The starting design is a 70-residue minibinder that lays two helices against its target, a macro domain-containing protein.

Target sequence: MNKKIQVIKGDITEIQVDAIVNAANEQLAGGGGVDGAIHRAGGPTIMAECREIGSCPTGQAVITNGGKLPANKVIHTVGPVWNGGNKNEAELLASCYQQSLLLAEEYQLKRVAFPNISTGVYGYPKKEAARIAVQTVEETLRNLNDVEEVYFVCFDEENESIYKEWLGHN

Starting design: SRAEARRRFPRLRRIYRRFMPNFRREHPGDTSERARAILANFLAFLERVLREIARLGGVPLEAPVRALLA

Modelled complex:
Amino acid sequence: MNKKIQVIKGDITEIQVDAIVNAANEQLAGGGGVDGAIHRAGGPTIMAECREIGSCPTGQAVITNGGKLPANKVIHTVGPVWNGGNKNEAELLASCYQQSLLLAEEYQLKRVAFPNISTGVYGYPKKEAARIAVQTVEETLRNLNDVEEVYFVCFDEENESIYKEWLGHN
Amino acid sequence: SRAEARRRFPRLRRIYRRFMPNFRREHPGDTSERARAILANFLAFLERVLREIARLGGVPLEAPVRALLA
């Protein structure tokens, strides 16, 4: 009722929210794509905290400072690599969204922005990944009080259209 | 550190005390696979944070678990 879910096309490193979510690797080592963009825009203090944490298992999430980003925090989550759907990929992807939102709730954060997790190099089919993202966020938000707004930030029009379609059917 | 544990425990307790009533309201008597998965993921989150609080505080896991359930 008081929860708001939006899809926007844009650069997640520019969004002014309480936390953005990073599509990280288990080593928290940075990389390409949104991970690289976040570390470049946020500066070295994010990586310094990643190194103190050490690692993050697939399906889990950890939280760091936001450095120079407009967002106050970064929640680093590790999505599954797509291997055909028989290695718990759907469950692991859903866990990324739920664990990220639970962390946000723990830190009393109101507004959270998600990138498209696992659909780049990790190869998760875009339509199924979006379904899992929307359904998991909707279900999880019903059980939370502090997180009030979620943004799905899409870099391209294909993902944006897919997310809008799933949100319209809900 | 013990200071980190002390900051983190009240936040975890707050989420625990809010989540269960909300879950029961949204899933009354619901034993479906979906409801069980939501609860299981929450319990996994609680366990993971409680273990970290115990480690940071230099205490057995039982201590923050008992404090949470009090």

On the binder's first helix, Arg8 forms a salt bridge with target Glu106, Ile15 rests against Glu105, and Arg18, Phe19, Asn22 and Glu26 line the target stretch from Arg142 to Asn145. On the second, Arg34 pairs with target Glu139, Phe42 and Phe45 cover Leu102, and Ile38, Asn41 and Arg48 make hydrogen bonds among the target's Gln60, Gln98 and Gln99. All structures and binding outcomes here are computational estimates, and none has been measured.

Each mutation is made in the binder and judged against the best design so far.

## Mutant 1: Phe23Lys

The predicted binding outlook for Phe23Lys is strongly negative. Phe23, on the first helix, only grazes target Asn143, yet with lysine there the complex cannot be modelled reliably. So light a contact does not explain the loss; the ring may instead support the binder's own fold. Phe23 stays.

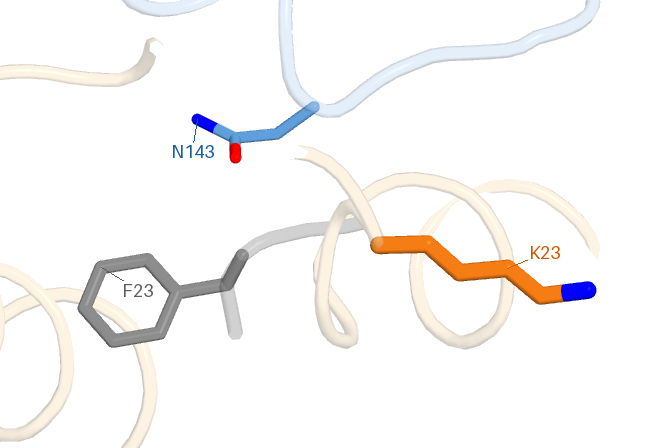
Phe23Lys overlaid on the earlier design's pose near target Asn143, with the old side chain gray, the new one orange and target residues blue. Dashes in these pictures mark polar contacts in a single prediction; some don't hold up in repeat predictions, and the text doesn't count them.

## Mutant 2: Arg14Lys

The Arg14Lys change seems to help predicted binding. At the edge of the interface, the first helix's Arg14 brushes target Gln108, while lysine brushes Asn145 instead. The positive charge remains on a smaller side chain, but these faint contacts offer no clear reason for the gain. Lys14 is carried forward.

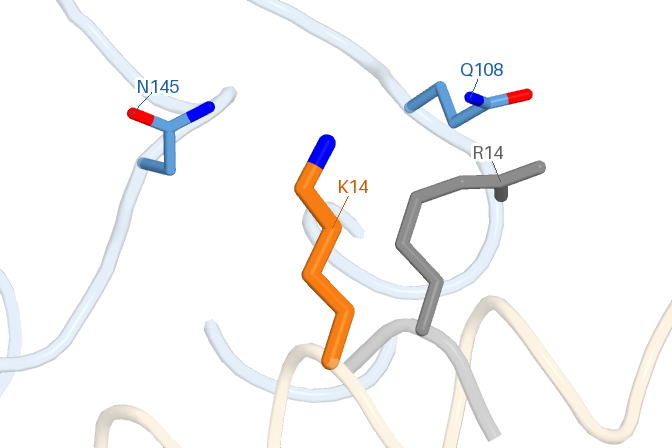
Arg14Lys beside target Gln108 and Asn145.

## Mutant 3: Arg55Ala

For this binder, Arg55Ala is predicted to be about neutral. Position 55 lies on the second helix, where neither arginine nor alanine keeps in touch with the target, so removing the long charged side chain presumably costs the interface nothing. Arg55 is retained.

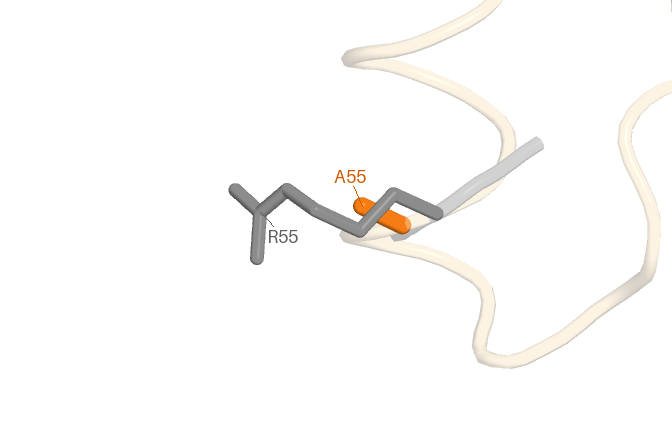
Arg55Ala, with no target residue near enough to draw.

## Mutant 4: Glu26Asn

The binder bearing Glu26Asn is expected to stick better than the best design so far. Glu26, late in the first helix, forms a salt bridge with target Arg142 but also sits close to the like charge of Glu139. Neutral asparagine instead hydrogen-bonds to the Arg142 backbone and to Asn143, and shedding the repulsion plausibly outweighs losing the salt bridge. Farther along, binder Arg11 leaves target Gln108 to pair with Glu106, which may also contribute. Asn26 joins Lys14 in the design.

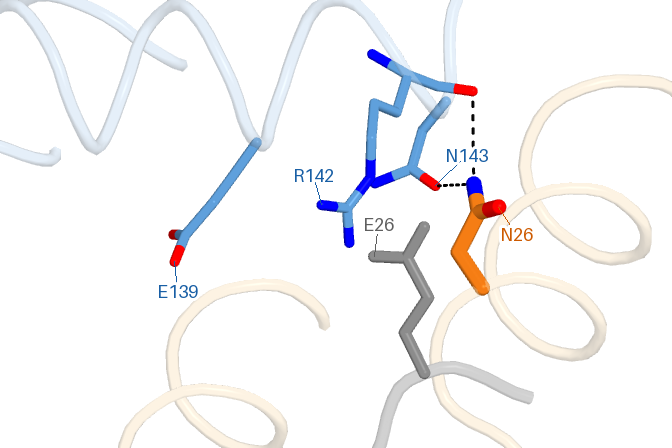
Glu26Asn with target Glu139, Arg142 and Asn143.

## Mutant 5: Phe45Met

The Phe45Met mutant's modelled engagement with the target likely fades. From the second helix, Phe45 spreads across target Gln99, Leu102, Leu103 and Glu106, whereas methionine reaches only Leu102. Although still hydrophobic, the slim, flexible chain apparently cannot cover this patch as a broad ring does. Phe45 stays.

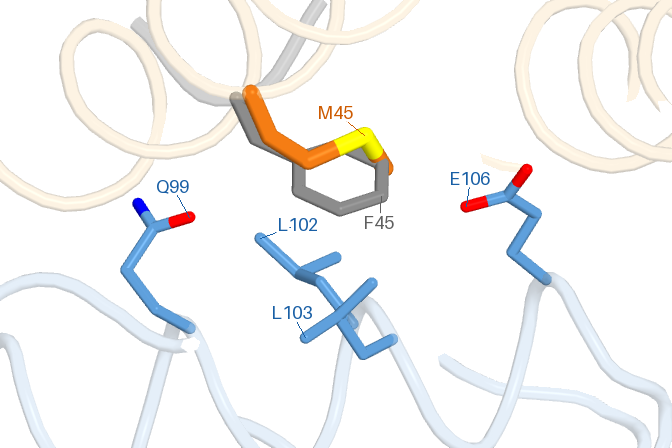
Phe45Met facing target Gln99, Leu102, Leu103 and Glu106.

## Mutant 6: Arg11His

Arg11His has a sharply negative predicted binding outlook. Arg11, on the first helix, makes a salt bridge with target Glu106, hydrogen-bonds to its backbone and leans on Tyr107. Histidine, shorter and mostly uncharged, gives these up for a hydrogen bond to Gln108, and binder Arg8 also loses close contact with Glu106. This acidic site seems to call for arginine's reach and charge, and Arg11 is kept.

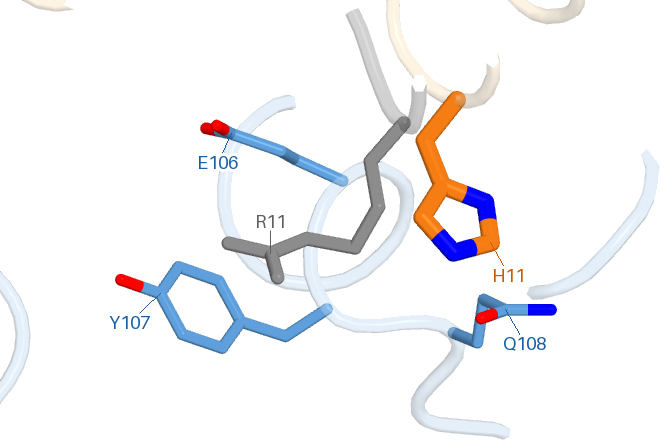
Arg11His with target Glu106, Tyr107 and Gln108.

## Mutant 7: Asn26Asp

The Asn26Asp change seems to hurt binding in the model. Aspartate has nearly asparagine's shape, but its side chain cannot donate a hydrogen bond. The bonds to target Asn143 and the Arg142 backbone disappear, and a negative charge again sits near Glu139, probably with some repulsion. Binder Arg11 also loses its salt bridge to target Glu106. Asn26 remains.

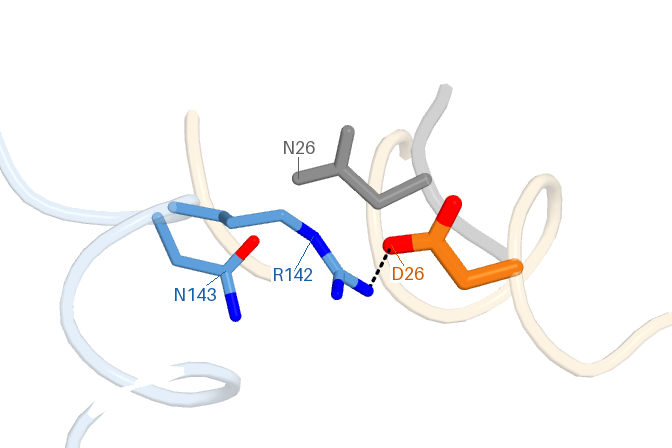
Asn26Asp beside target Arg142 and Asn143.

## Mutant 8: Ile15Tyr

For this binder, Ile15Tyr is predicted to hinder binding severely. Ile15 sits midway along the first helix, tucked against target Glu105 and Glu106. With tyrosine, no dependable docked arrangement emerges. The large ring may simply not fit where the helices come so close. The mutation is dropped.

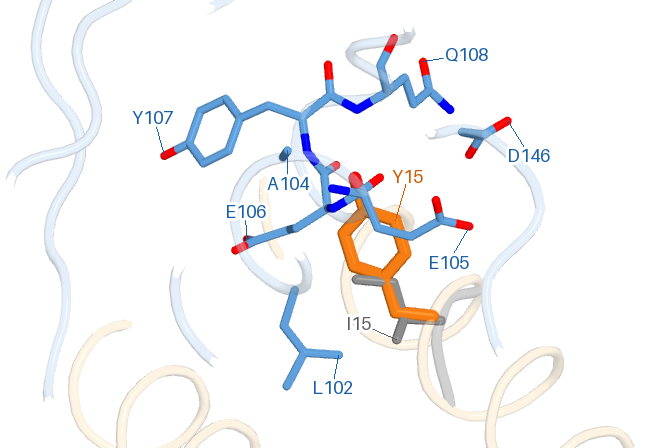
Ile15Tyr overlaid on the earlier design's pose, near target residues including Leu102, Glu105, Glu106 and Gln108.

## Mutant 9: Lys14Phe

With Lys14Phe, the binder is expected to stick far less well than the best design so far. Lys14 just skims target Gln108 and Asp146, yet phenylalanine leaves the binder's placement uncertain. A bulky hydrophobic ring may be ill suited to this polar rim, though the lysine's light contacts hardly account for so large an effect. Lys14 stays.

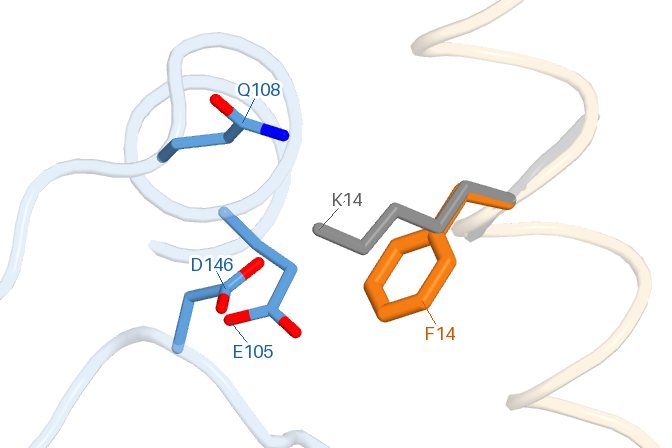
Lys14Phe overlaid on the earlier design's pose, near target Glu105, Gln108 and Asp146.

## Mutant 10: Asn26Lys

The Asn26Lys mutant's predicted engagement with the target falls steeply. Lysine loses asparagine's hydrogen bonds and brings a positive charge up to target Arg142, while the salt bridge from binder Arg11 to target Glu106 breaks again. With Glu139 and Arg142 both nearby, either charge at position 26 can meet a like charge, which may be why neutral asparagine fares best. Asn26 is kept.

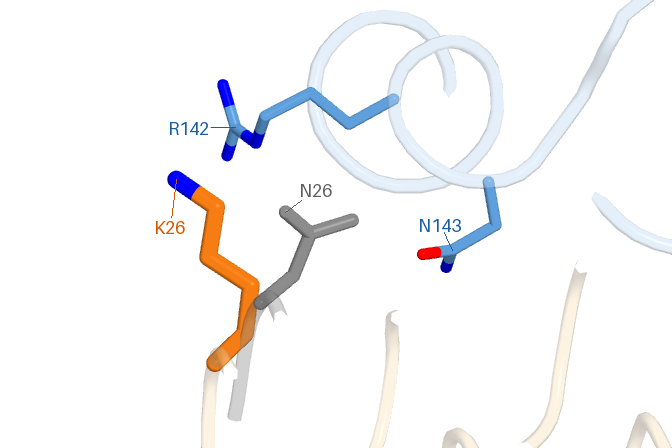
Asn26Lys beside target Arg142 and Asn143.

## Mutant 11: Lys14Ala

The computed binding outlook for Lys14Ala is negative. Alanine is too short to maintain lysine's glancing contacts with target Gln108 and Asp146, and binder Arg11 slips off target Tyr107. A polar side chain that reaches the rim appears to be worth something even when it touches only lightly. Lys14 remains.

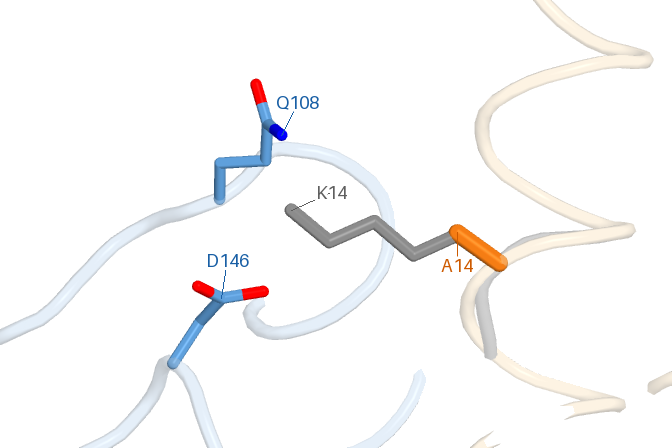
Lys14Ala with target Gln108 and Asp146.

## Mutant 12: Phe45Asn

The Phe45Asn change seems to hurt predicted binding badly. Asparagine still touches target Leu102 and Gln99, and hydrogen-bonds to the latter, but loses Leu103 and Glu106. New hydrogen bonds from binder Asn41 and Arg48 to the target do not make up the difference. Together with the milder loss for methionine, this suggests that both breadth and hydrophobicity matter over the leucines. Phe45 stays.

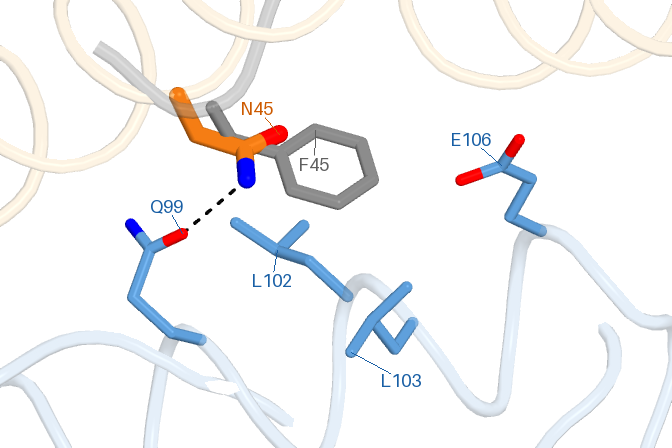
Phe45Asn facing target Gln99, Leu102, Leu103 and Glu106.

## Mutant 13: Ile15Val

For this binder, Ile15Val helps binding as modelled. Valine keeps isoleucine's branched shape with one carbon fewer, and it still rests against target Glu105 and Glu106. Elsewhere, binder Arg48 loses a hydrogen bond to the backbone of target Ala61. These contacts do not explain the gain, but a tight space that prefers a compact side chain would fit both this result and tyrosine's. Val15 is carried forward with Lys14 and Asn26.

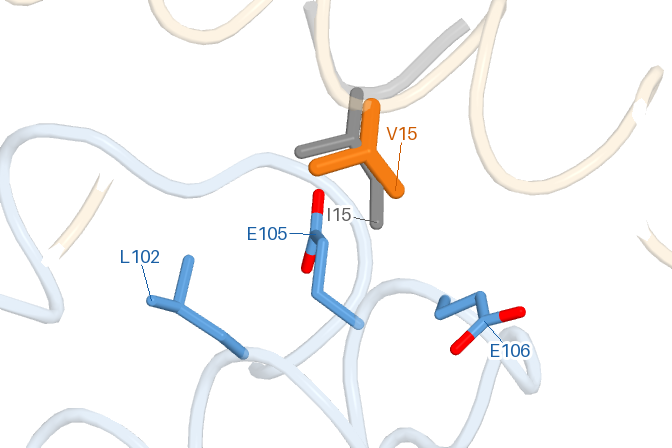
Ile15Val with target Leu102, Glu105 and Glu106.

## Mutant 14: Phe42Asp

The binder bearing Phe42Asp is predicted to hold the target much more weakly than the best design so far. Phe42, on the second helix, lies against target Leu102, and with aspartate the binder finds no trustworthy position. Putting a charge against a leucine is probably costly, and aspartate may also weaken the helix. Phe42 is retained.

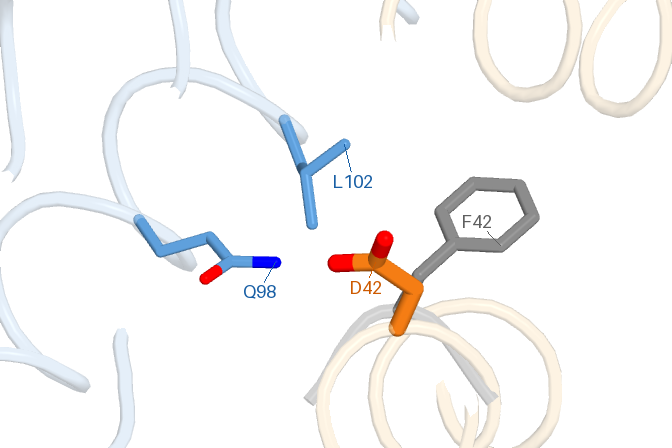
Phe42Asp overlaid on the earlier design's pose, near target Gln98 and Leu102.

## Mutant 15: Phe23Arg

The Phe23Arg mutant's computed engagement with the target drops sharply. Like lysine before it, arginine replaces a ring that hardly meets target Asn143 and leaves the complex without a reliable model. Lost support for the binder's fold would fit both results, as would repulsion from nearby target Arg142; the contacts cannot decide between them. Phe23 stays.

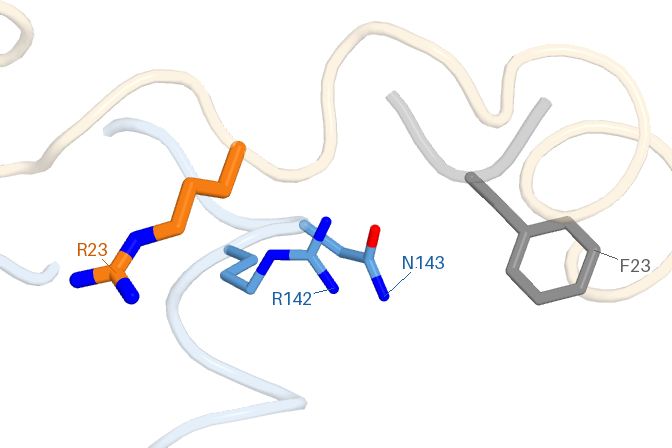
Phe23Arg overlaid on the earlier design's pose, near target Arg142 and Asn143.

## Mutant 16: Lys14Asn

For Lys14Asn, the predicted binding outlook is roughly neutral. Lysine here grazes target Gln108, and asparagine grazes Gln108 and Asp146. Positive charge therefore seems dispensable: lysine and asparagine, both polar and less bulky than arginine, serve about equally, whereas alanine and phenylalanine fall short. With nothing gained, Lys14 remains.

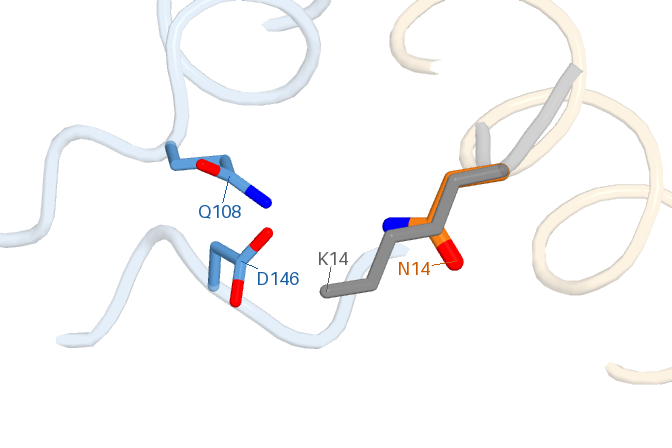
Lys14Asn with target Gln108 and Asp146.

## Mutant 17: Arg48Leu

The Arg48Leu change seems to do little to predicted binding. Arg48, on the second helix, hydrogen-bonds to target Gln60 and Gln99 and lies against Gln60. Leucine keeps only the nonpolar contact with Gln60. The hydrogen bonds may add little because water competes for them, or leucine's fit may offset their loss. Arg48 is kept.

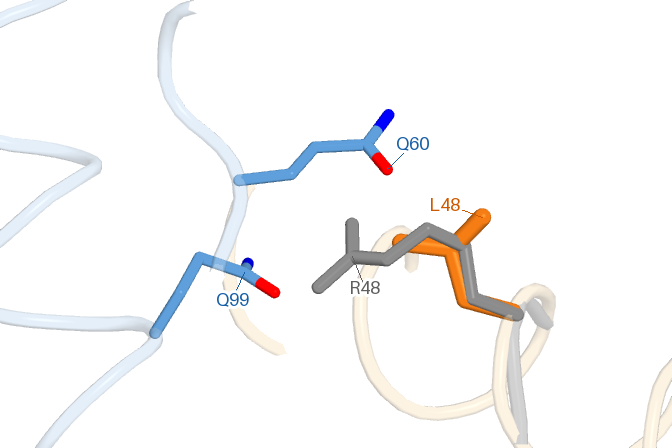
Arg48Leu beside target Gln60 and Gln99.

## Mutant 18: Asn22Glu

For this binder, Asn22Glu is expected to hinder binding. From the first helix, Asn22 hydrogen-bonds to target Asn145 and the Asn143 backbone. Glutamate still touches Asn143 but makes neither bond, probably because it is longer and its side chain can only accept hydrogen bonds. Nearby, binder Phe19 and Asn26 lose their packing against target Leu144 and Arg142, respectively. Asn22 stays.

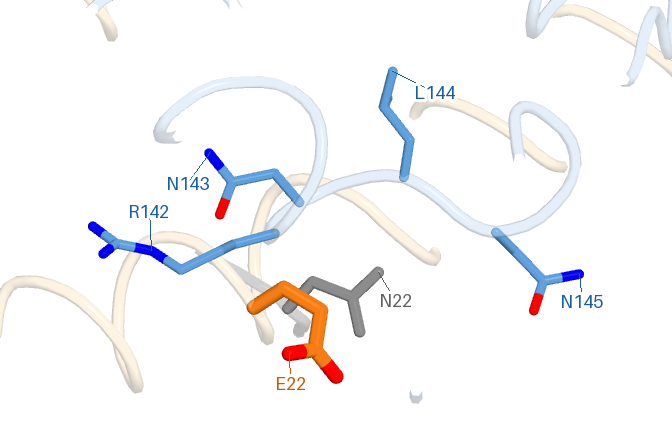
Asn22Glu along target Arg142, Asn143, Leu144 and Asn145.

## Mutant 19: Arg34Ile

The binder bearing Arg34Ile is predicted to stick far worse than the best design so far. Arg34, early in the second helix, lies along target Glu139 and forms a salt bridge with it. Isoleucine has neither the length nor the charge to do this, and the binder's position becomes uncertain. The pairing may anchor this end of the interface. Arg34 remains.

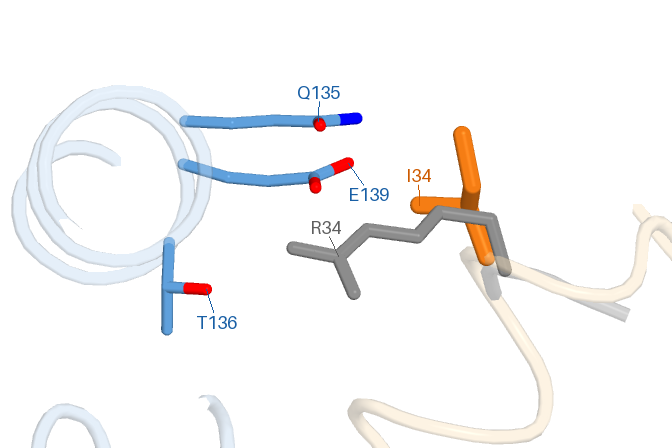
Arg34Ile overlaid on the earlier design's pose, near target Gln135, Thr136 and Glu139.

## The final design

The best design overall carries Arg14Lys, Ile15Val and Glu26Asn, all on the first helix. It is predicted to bind far better than the starting design, and its interface is modelled with confidence.

Final sequence: SRAEARRRFPRLRKVYRRFMPNFRRNHPGDTSERARAILANFLAFLERVLREIARLGGVPLEAPVRALLA

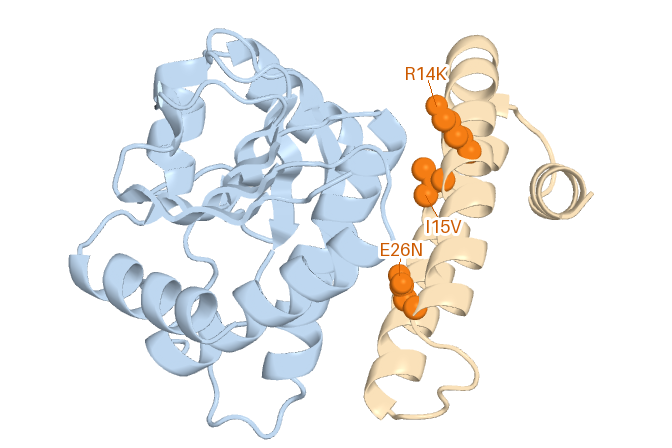
The whole final complex, with the target pale blue, the binder pale orange and the side chains that differ from the start as orange spheres.

## What the target wants

The predictions favor a hydrophobic centre flanked by well-matched polar contacts. Binder Phe42 and Phe45 cover the target's Leu102 and Leu103 patch, where aspartate at 42, or methionine or asparagine at 45, is predicted to weaken binding. Phe19 also meets Leu102, though it is not varied here. Beside this centre, position 15 does best with compact valine and poorly with bulky tyrosine.

On the flanks, the models favor arginines at binder positions 11 and 34, paired with target Glu106 and Glu139. Along the target's Arg142 to Asn145 stretch, they favor asparagines at 22 and 26, whose neutral amides can hydrogen-bond to both backbone and side chains. Glutamate at 22 and either charge at 26 are best avoided.

Light contact does not mean a position is free to change. The predictions favor keeping Phe23 over a positively charged replacement, and a moderately sized polar residue such as lysine or asparagine at 14. They leave more latitude at 48 and 55, where leucine and alanine, respectively, do about as well as arginine.